An isoleucine sits on a strand of the methylated-DNA--[protein]-cysteine S-methyltransferase from Halothiobacillus, with a valine two residues away and charged side chains nearby. This enzyme is our target, and that patch is where a 63-residue minibinder is modelled to lay two helices.

The target sequence is: MLQQKQNATITYTGVETPIGLVFAAFSRGALYRISSGTETEFLQNISPTAGEVPIRADSILNDYARQILAVFTGDTPAHLPLYLETLTPFQQKVLNMTAKIPRGQVRSYGWIAQAIGSPNAHRAVGTALAQNPLPFVIPCHRVVRADGQLGSYSGGGTAVKARLLTLEEVPVAQAAGKFIVPKPFEPIYQP

The starting binder is: SVDDYLPSTDPRENLRIVERMMRLLRKQLKKGRYDPELVRAIKEQLAELKRVRRVVKERVAAQ

This is the structural model for those sequences.
Amino acid sequence: MLQQKQNATITYTGVETPIGLVFAAFSRGALYRISSGTETEFLQNISPTAGEVPIRADSILNDYARQILAVFTGDTPAHLPLYLETLTPFQQKVLNMTAKIPRGQVRSYGWIAQAIGSPNAHRAVGTALAQNPLPFVIPCHRVVRADGQLGSYSGGGTAVKARLLTLEEVPVAQAAGKFIVPKPFEPIYQP
Amino acid sequence: SVDDYLPSTDPRENLRIVERMMRLLRKQLKKGRYDPELVRAIKEQLAELKRVRRVVKERVAAQ
């Protein structure tokens, strides 16, 4: 039916995960935002322009909280609707392709660019992934540089990206203050 | 917990943030048409913020 123009009461909950505390916000039953960090940082990043505060609703959102935890433990979430309608068609294309990367595997930004039919657009892919409103659930942490360096991560910084990849049993080395996925890593992908 | 609501090391800044959140939630509660379950959630959130405010006020006074 329609998701248009509703008085969008935003609810949220906190979830204890293997990477620490994560906060998730919902609008009309769909996941709207998610991030790691403090509750106040989360609220500052999602505060509505209409002067409303998101409502903490742990009991109401308990089933969704379990679905979010399943993402981190490698289980398949049964019902976790996602709100992505504010993204450009290019951003959606990038995120949809990223969602197909299996747990335990990574791809380069160039791989994503090629897969979406825009082989020269690796920088634009990086920008779209940096603007992913639903990290963890849409696994932008599985996209790394062609040389294996992790690059930026909107879901809580490069150290969080390294922890997520380690949790998913992707090898991550640390050298000279940088996190690197050793090569080869892309040839293991199976379409 | 109180630390979940404190984005800064400056207690005065944290106090302003907490008081603003409480003010906005009270306004939402008065103007909103929420199901009883959500009304209960807002009241619980306000009660928690009141506890946080008390702790932060003590930290401001201790400076």

Every structure and every effect on binding here is a computed estimate, presumably reasonable, and none has been measured. Each candidate makes one mutation in the best design so far.

We begin with binder Gln28, in the first helix, which rests against target Glu52 and Val53 and hydrogen-bonds to the Val53 backbone. Is Gln28 to Thr a help, a hindrance, or neither? A large hindrance, the prediction says, and no reliable pose emerges. Threonine is polar too, but probably too short to reach that backbone.

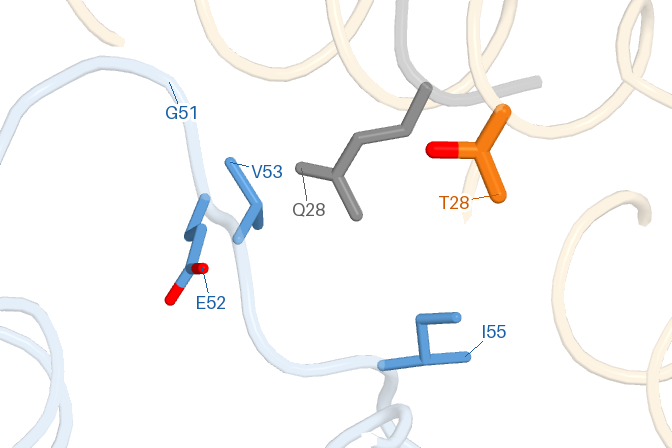
Gln28 to Thr near target Glu52 and Val53, with the old side chain gray, the new one orange and target residues blue. In every panel, a dashed line is a polar contact in that particular model; the description keeps to bonds found in a majority of the models.

Binder Leu38, in the second helix, lies against target Ile55. What does Leu38 to Gly do to predicted affinity? It reduces it sharply. The binder finds no settled position, plausibly because glycine both removes a hydrophobic contact and loosens the helix.

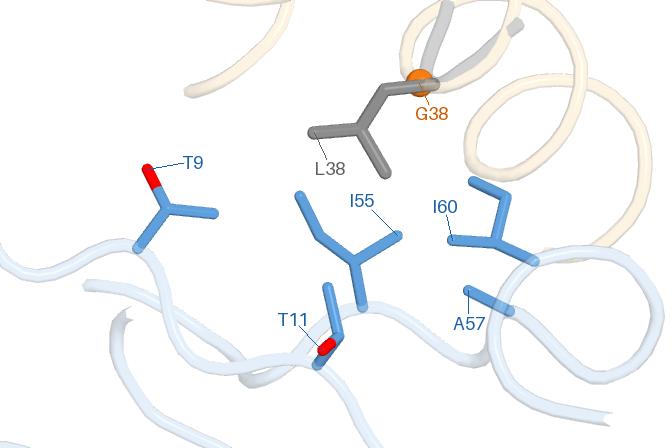
Leu38 to Gly, overlaid on the earlier pose, near target Ile55, Ala57 and Ile60.

Binder Ile17, in the first helix, only grazes target Thr40 and Gln44. Would Ile17 to Tyr bind better or worse? Better, by prediction, and the mutation is carried forward. The tyrosine merely brushes target Thr40 and Leu43, but its surroundings shift: binder Leu6 gains a backbone hydrogen bond to target Thr40, and binder Met21 settles on target Val53, while binder Asp4 loses its backbone bond to target Glu39. The benefit may come from this reseating.

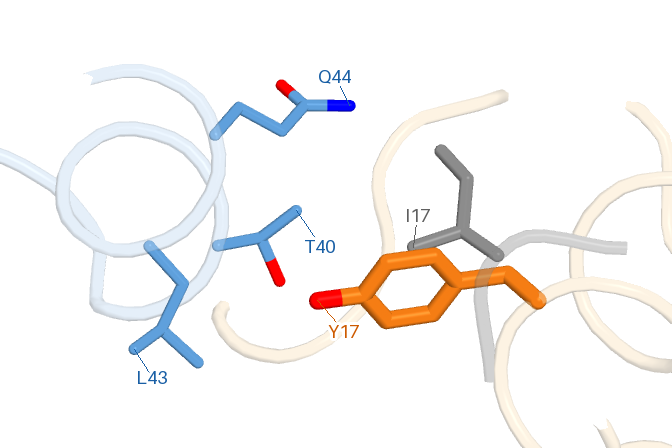
Ile17 to Tyr beside target Thr40, Leu43 and Gln44.

Binder Leu38 now contacts both Ile55 and Ile60 of the target. What is your verdict on Leu38 to Phe? A major hindrance to predicted binding, with no trustworthy pose. Since glycine also fares badly, this spot seems to need a hydrophobic group of about leucine's size and shape.

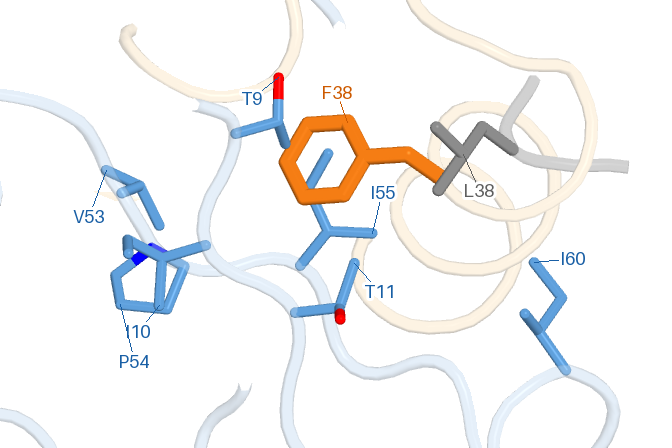
Leu38 to Phe, overlaid on the earlier pose, near target Thr11, Ile55 and Ile60.

Binder Tyr34, in the loop between the helices, lightly touches target Gln6, Thr9 and Ile55. What happens to affinity with Tyr34 to Arg? It is predicted to fall steeply, and the binder cannot be placed with confidence. Such light contacts do not explain the loss; perhaps the ring supports the turn between the helices.

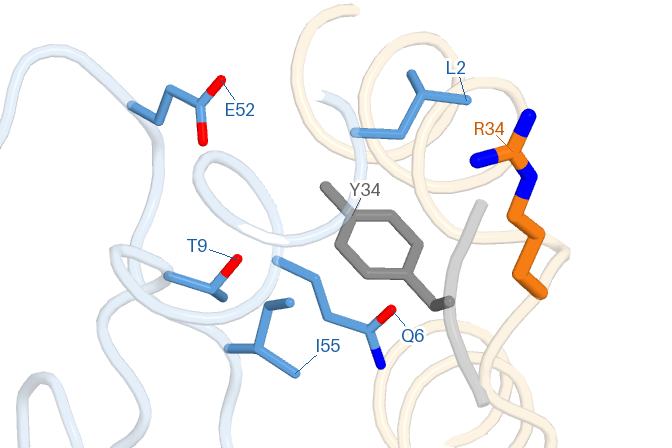
Tyr34 to Arg, overlaid on the earlier pose, near target Gln6, Thr9 and Ile55.

Binder Gln45, in the second helix, hydrogen-bonds to the backbone of target Pro54 and Arg56 and leans on Ile55 and Arg56. Does Gln45 to Glu bind better or worse than the best design so far? Far worse, as computed, with no dependable pose. Glutamate keeps the shape but trades the amide's hydrogen-bond donor for a negative charge, which likely suits backbone carbonyls poorly.

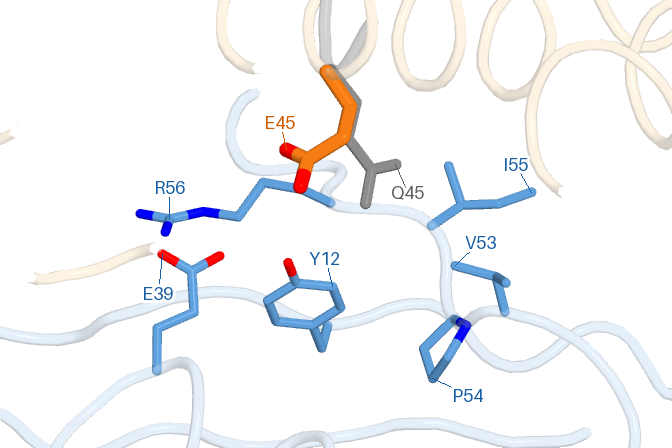
Gln45 to Glu, overlaid on the earlier pose, near target Pro54, Ile55 and Arg56.

Take the same glutamine, with the same bonds to the target backbone. Does Gln45 to Leu help or hinder? It greatly hinders modelled binding, and the placement is again uncertain. Leucine is uncharged, so the likely common cause is loss of the amide.

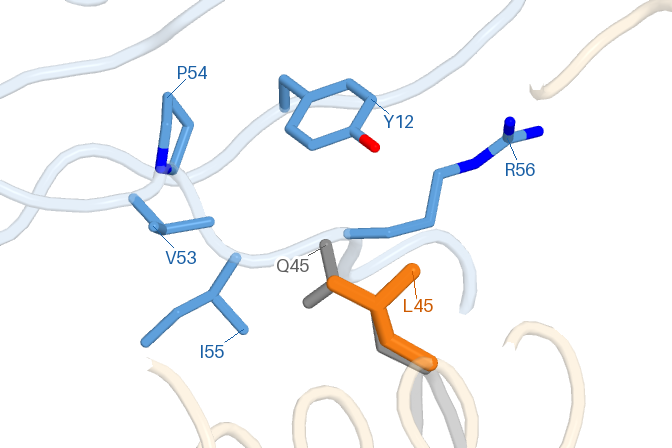
Gln45 to Leu, overlaid on the earlier pose, near target Tyr12, Pro54 and Arg56.

Binder Leu6, in the N-terminal loop, hydrogen-bonds through its backbone to target Thr40. What does Leu6 to Ser do to expected affinity? It leaves it about the same, so leucine stays. Serine only skims Thr40, while binder Tyr5 gains a hydrogen bond to target Glu39 and binder Asp4 comes near that residue's like charge. These changes may offset one another.

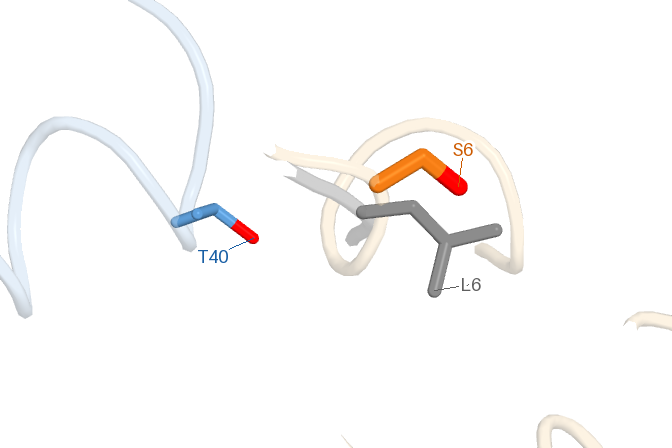
Leu6 to Ser beside target Thr40.

Binder Met21, in the first helix, sits against target Val53. Would you expect Met21 to Leu to bind better or worse? The prediction is worse, and methionine stays. Leucine still meets Val53, so the contacts do not account for the difference.

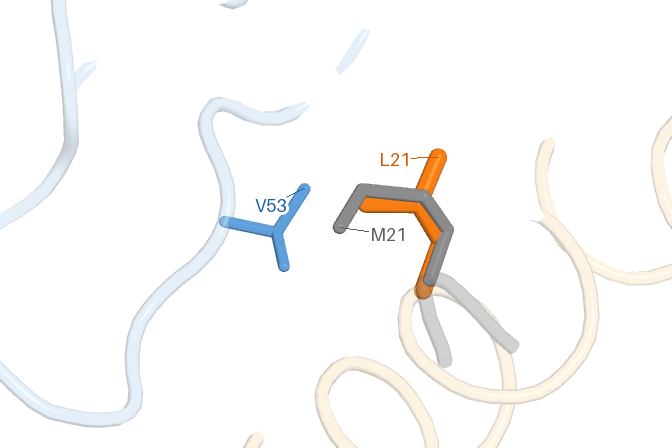
Met21 to Leu beside target Val53.

Binder Gly32, near the end of the first helix, makes no steady contact with the target. Is Gly32 to His a help, a hindrance, or neither? A predicted help, and it joins the best design so far. Histidine lies against target Thr9 and hydrogen-bonds to it. Binder Lys31 also gains a salt bridge with target Glu52, though binder Gln28 loses its packing against target Val53. The new polar contacts probably extend the interface.

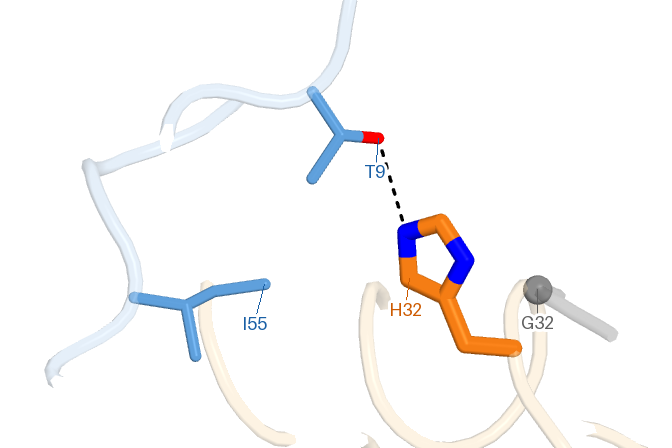
Gly32 to His, with the old binder overlaid on the new pose, near target Thr9 and Ile55.

Binder Gln28 still touches target Glu52 and bonds to the Val53 backbone. How does Gln28 to Met affect affinity? Predicted affinity drops a long way, and no clear pose forms. Methionine has the length that threonine lacks but cannot replace the amide's hydrogen bond, which suggests that reach alone is insufficient.

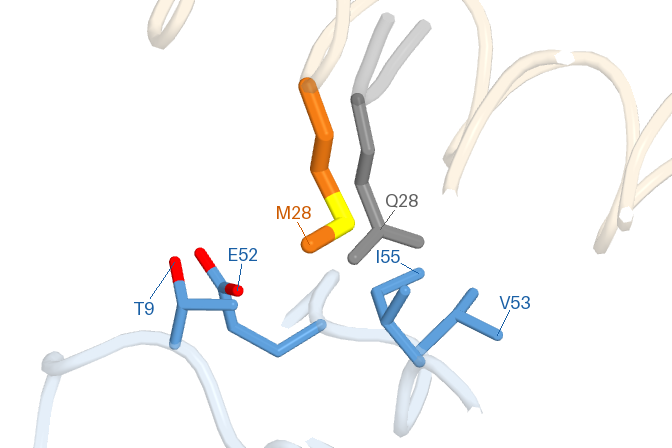
Gln28 to Met near target Glu52, Val53 and Ile55.

Binder Ile42, in the second helix, presses against target Ile55. Is Ile42 to Glu a better or a worse binder? Much worse, by prediction. The binder adopts a different pose, in which the glutamate just brushes target Ser154. Burying a charge against Ile55 is presumably too costly.

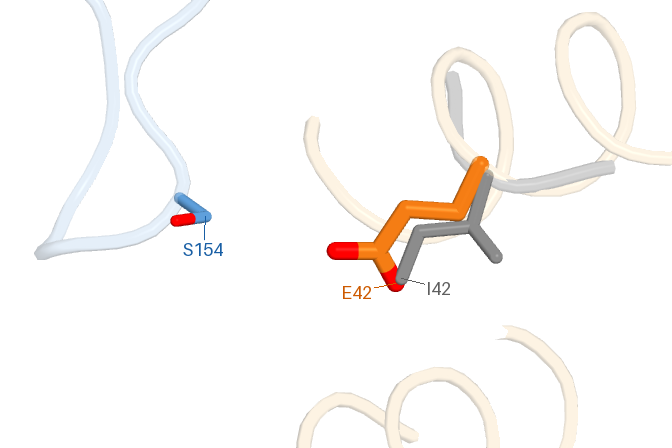
Ile42 to Glu, with the old binder overlaid on the new pose, near target Ser154.

In the best design so far, binder Met21 makes only glancing contact with target Leu43 and Val53. Does Met21 to Val help or hinder predicted binding? Neither, really, and methionine is retained. Valine nestles against Val53, but so does the less favorable leucine in an earlier background, so that contact alone seems not to decide the outcome.

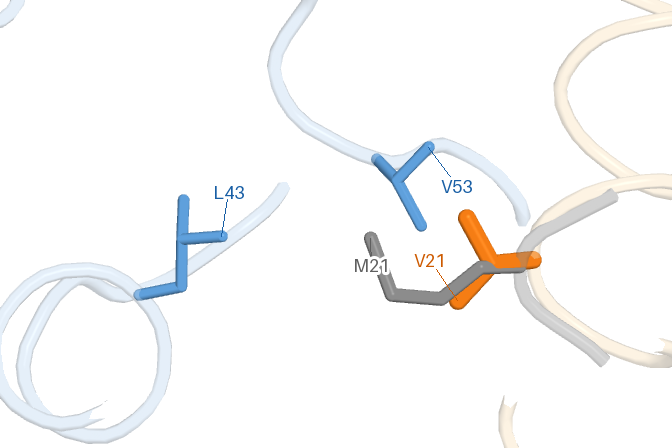
Met21 to Val beside target Leu43 and Val53.

Binder Lys31, in the first helix, forms the salt bridge with target Glu52. What does Lys31 to Tyr do to computed affinity? It reduces it greatly. Tyrosine finds no steady partner, and binder Pro7 loses its contact with target Thr40, although binder Gln28 regains its packing on target Val53. The missing charge pair is the likeliest cause.

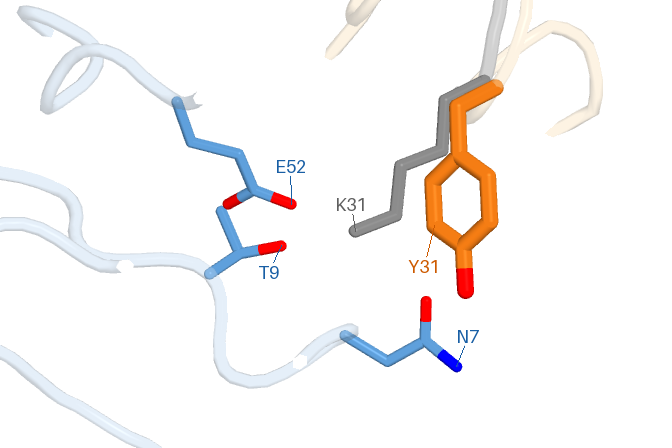
Lys31 to Tyr near target Asn7, Thr9 and Glu52.

Binder Tyr5, in the N-terminal loop, lies on target Glu39 and makes a backbone hydrogen bond to target Thr40. Would Tyr5 to Met bind better or worse? It is expected to bind better, and we carry it forward. Methionine keeps the backbone bond and gives up the Glu39 contact. No new contact appears to explain the gain.

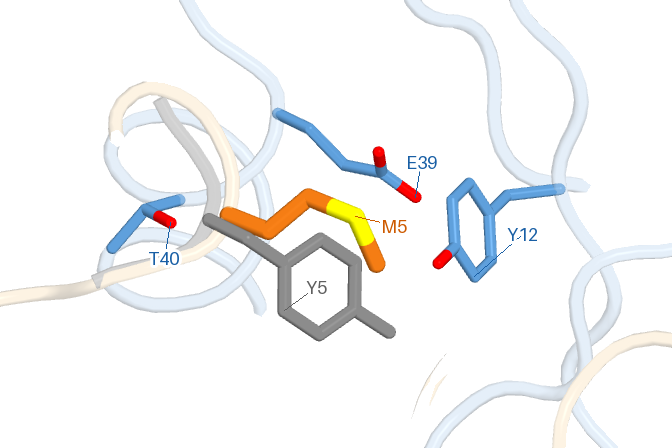
Tyr5 to Met near target Tyr12, Glu39 and Thr40.

Return to binder Ile42, still against target Ile55. What is your verdict on Ile42 to Leu? A severe hindrance to predicted binding. Leucine keeps the Ile55 contact, but binder Leu38 loses it, and binder Gln28 shifts its packing from target Glu52 to Ile55. Moving a single branch point apparently disturbs the neighbors' fit.

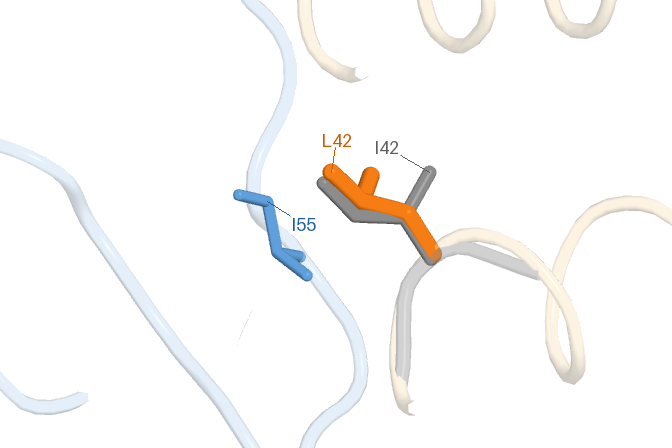
Ile42 to Leu beside target Ile55.

Binder Gln28 remains beside target Glu52, bonded to the Val53 backbone. What does Gln28 to Lys do to affinity? It lowers it sharply in the prediction, leaving no convincing pose. Lysine might in principle pair with Glu52, but like threonine and methionine it probably cannot reproduce glutamine's bond to the backbone.

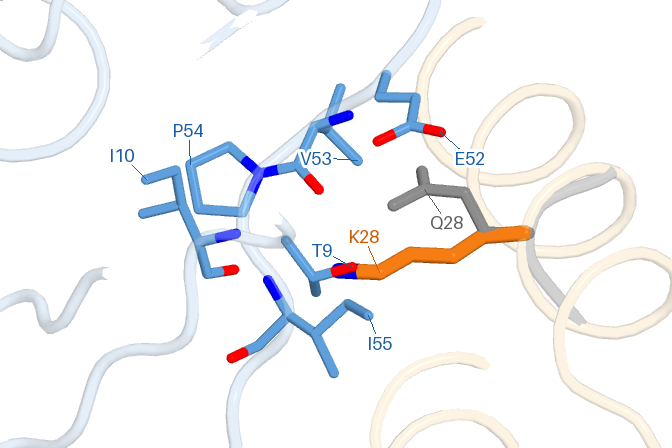
Gln28 to Lys, overlaid on the earlier pose, near target Glu52, Val53 and Ile55.

The best design overall combines Tyr5 to Met, Ile17 to Tyr and Gly32 to His. It is predicted to bind far better than the start, with a confidently modelled interface.

Its sequence is: SVDDMLPSTDPRENLRYVERMMRLLRKQLKKHRYDPELVRAIKEQLAELKRVRRVVKERVAAQ

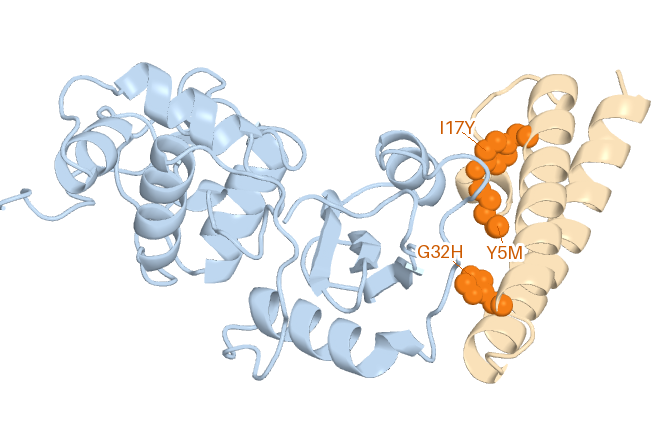
The whole final complex, with the target pale blue, the binder pale orange and the side chains that differ from the start as orange spheres.

So what does this target want from a binder? The predictions favor a closely fitted hydrophobic cover for target Ile55, supplied by binder Leu38 and Ile42. Beside it, binder Leu24 and Leu25 cover target Val53, though neither is varied here. On either side, the predictions favor glutamines at binder positions 28 and 45, whose amides can bond to the backbone of the target strand.

At the rim, they favor binder Lys31 opposite target Glu52, His32 against target Thr9, and tyrosines at binder positions 17 and 34. The binder's N-terminal loop holds target Thr40 largely through its backbone, with methionine preferred to tyrosine at position 5 and serine tolerated at 6. Binder position 21 accepts methionine or valine, with leucine less favored.

The predictions argue against replacing either glutamine, giving up the salt bridge, putting arginine at binder position 34, or placing a charge, a gap or a bulky ring in the cover over target Ile55. There, even exchanging isoleucine for leucine is predicted to cost a great deal.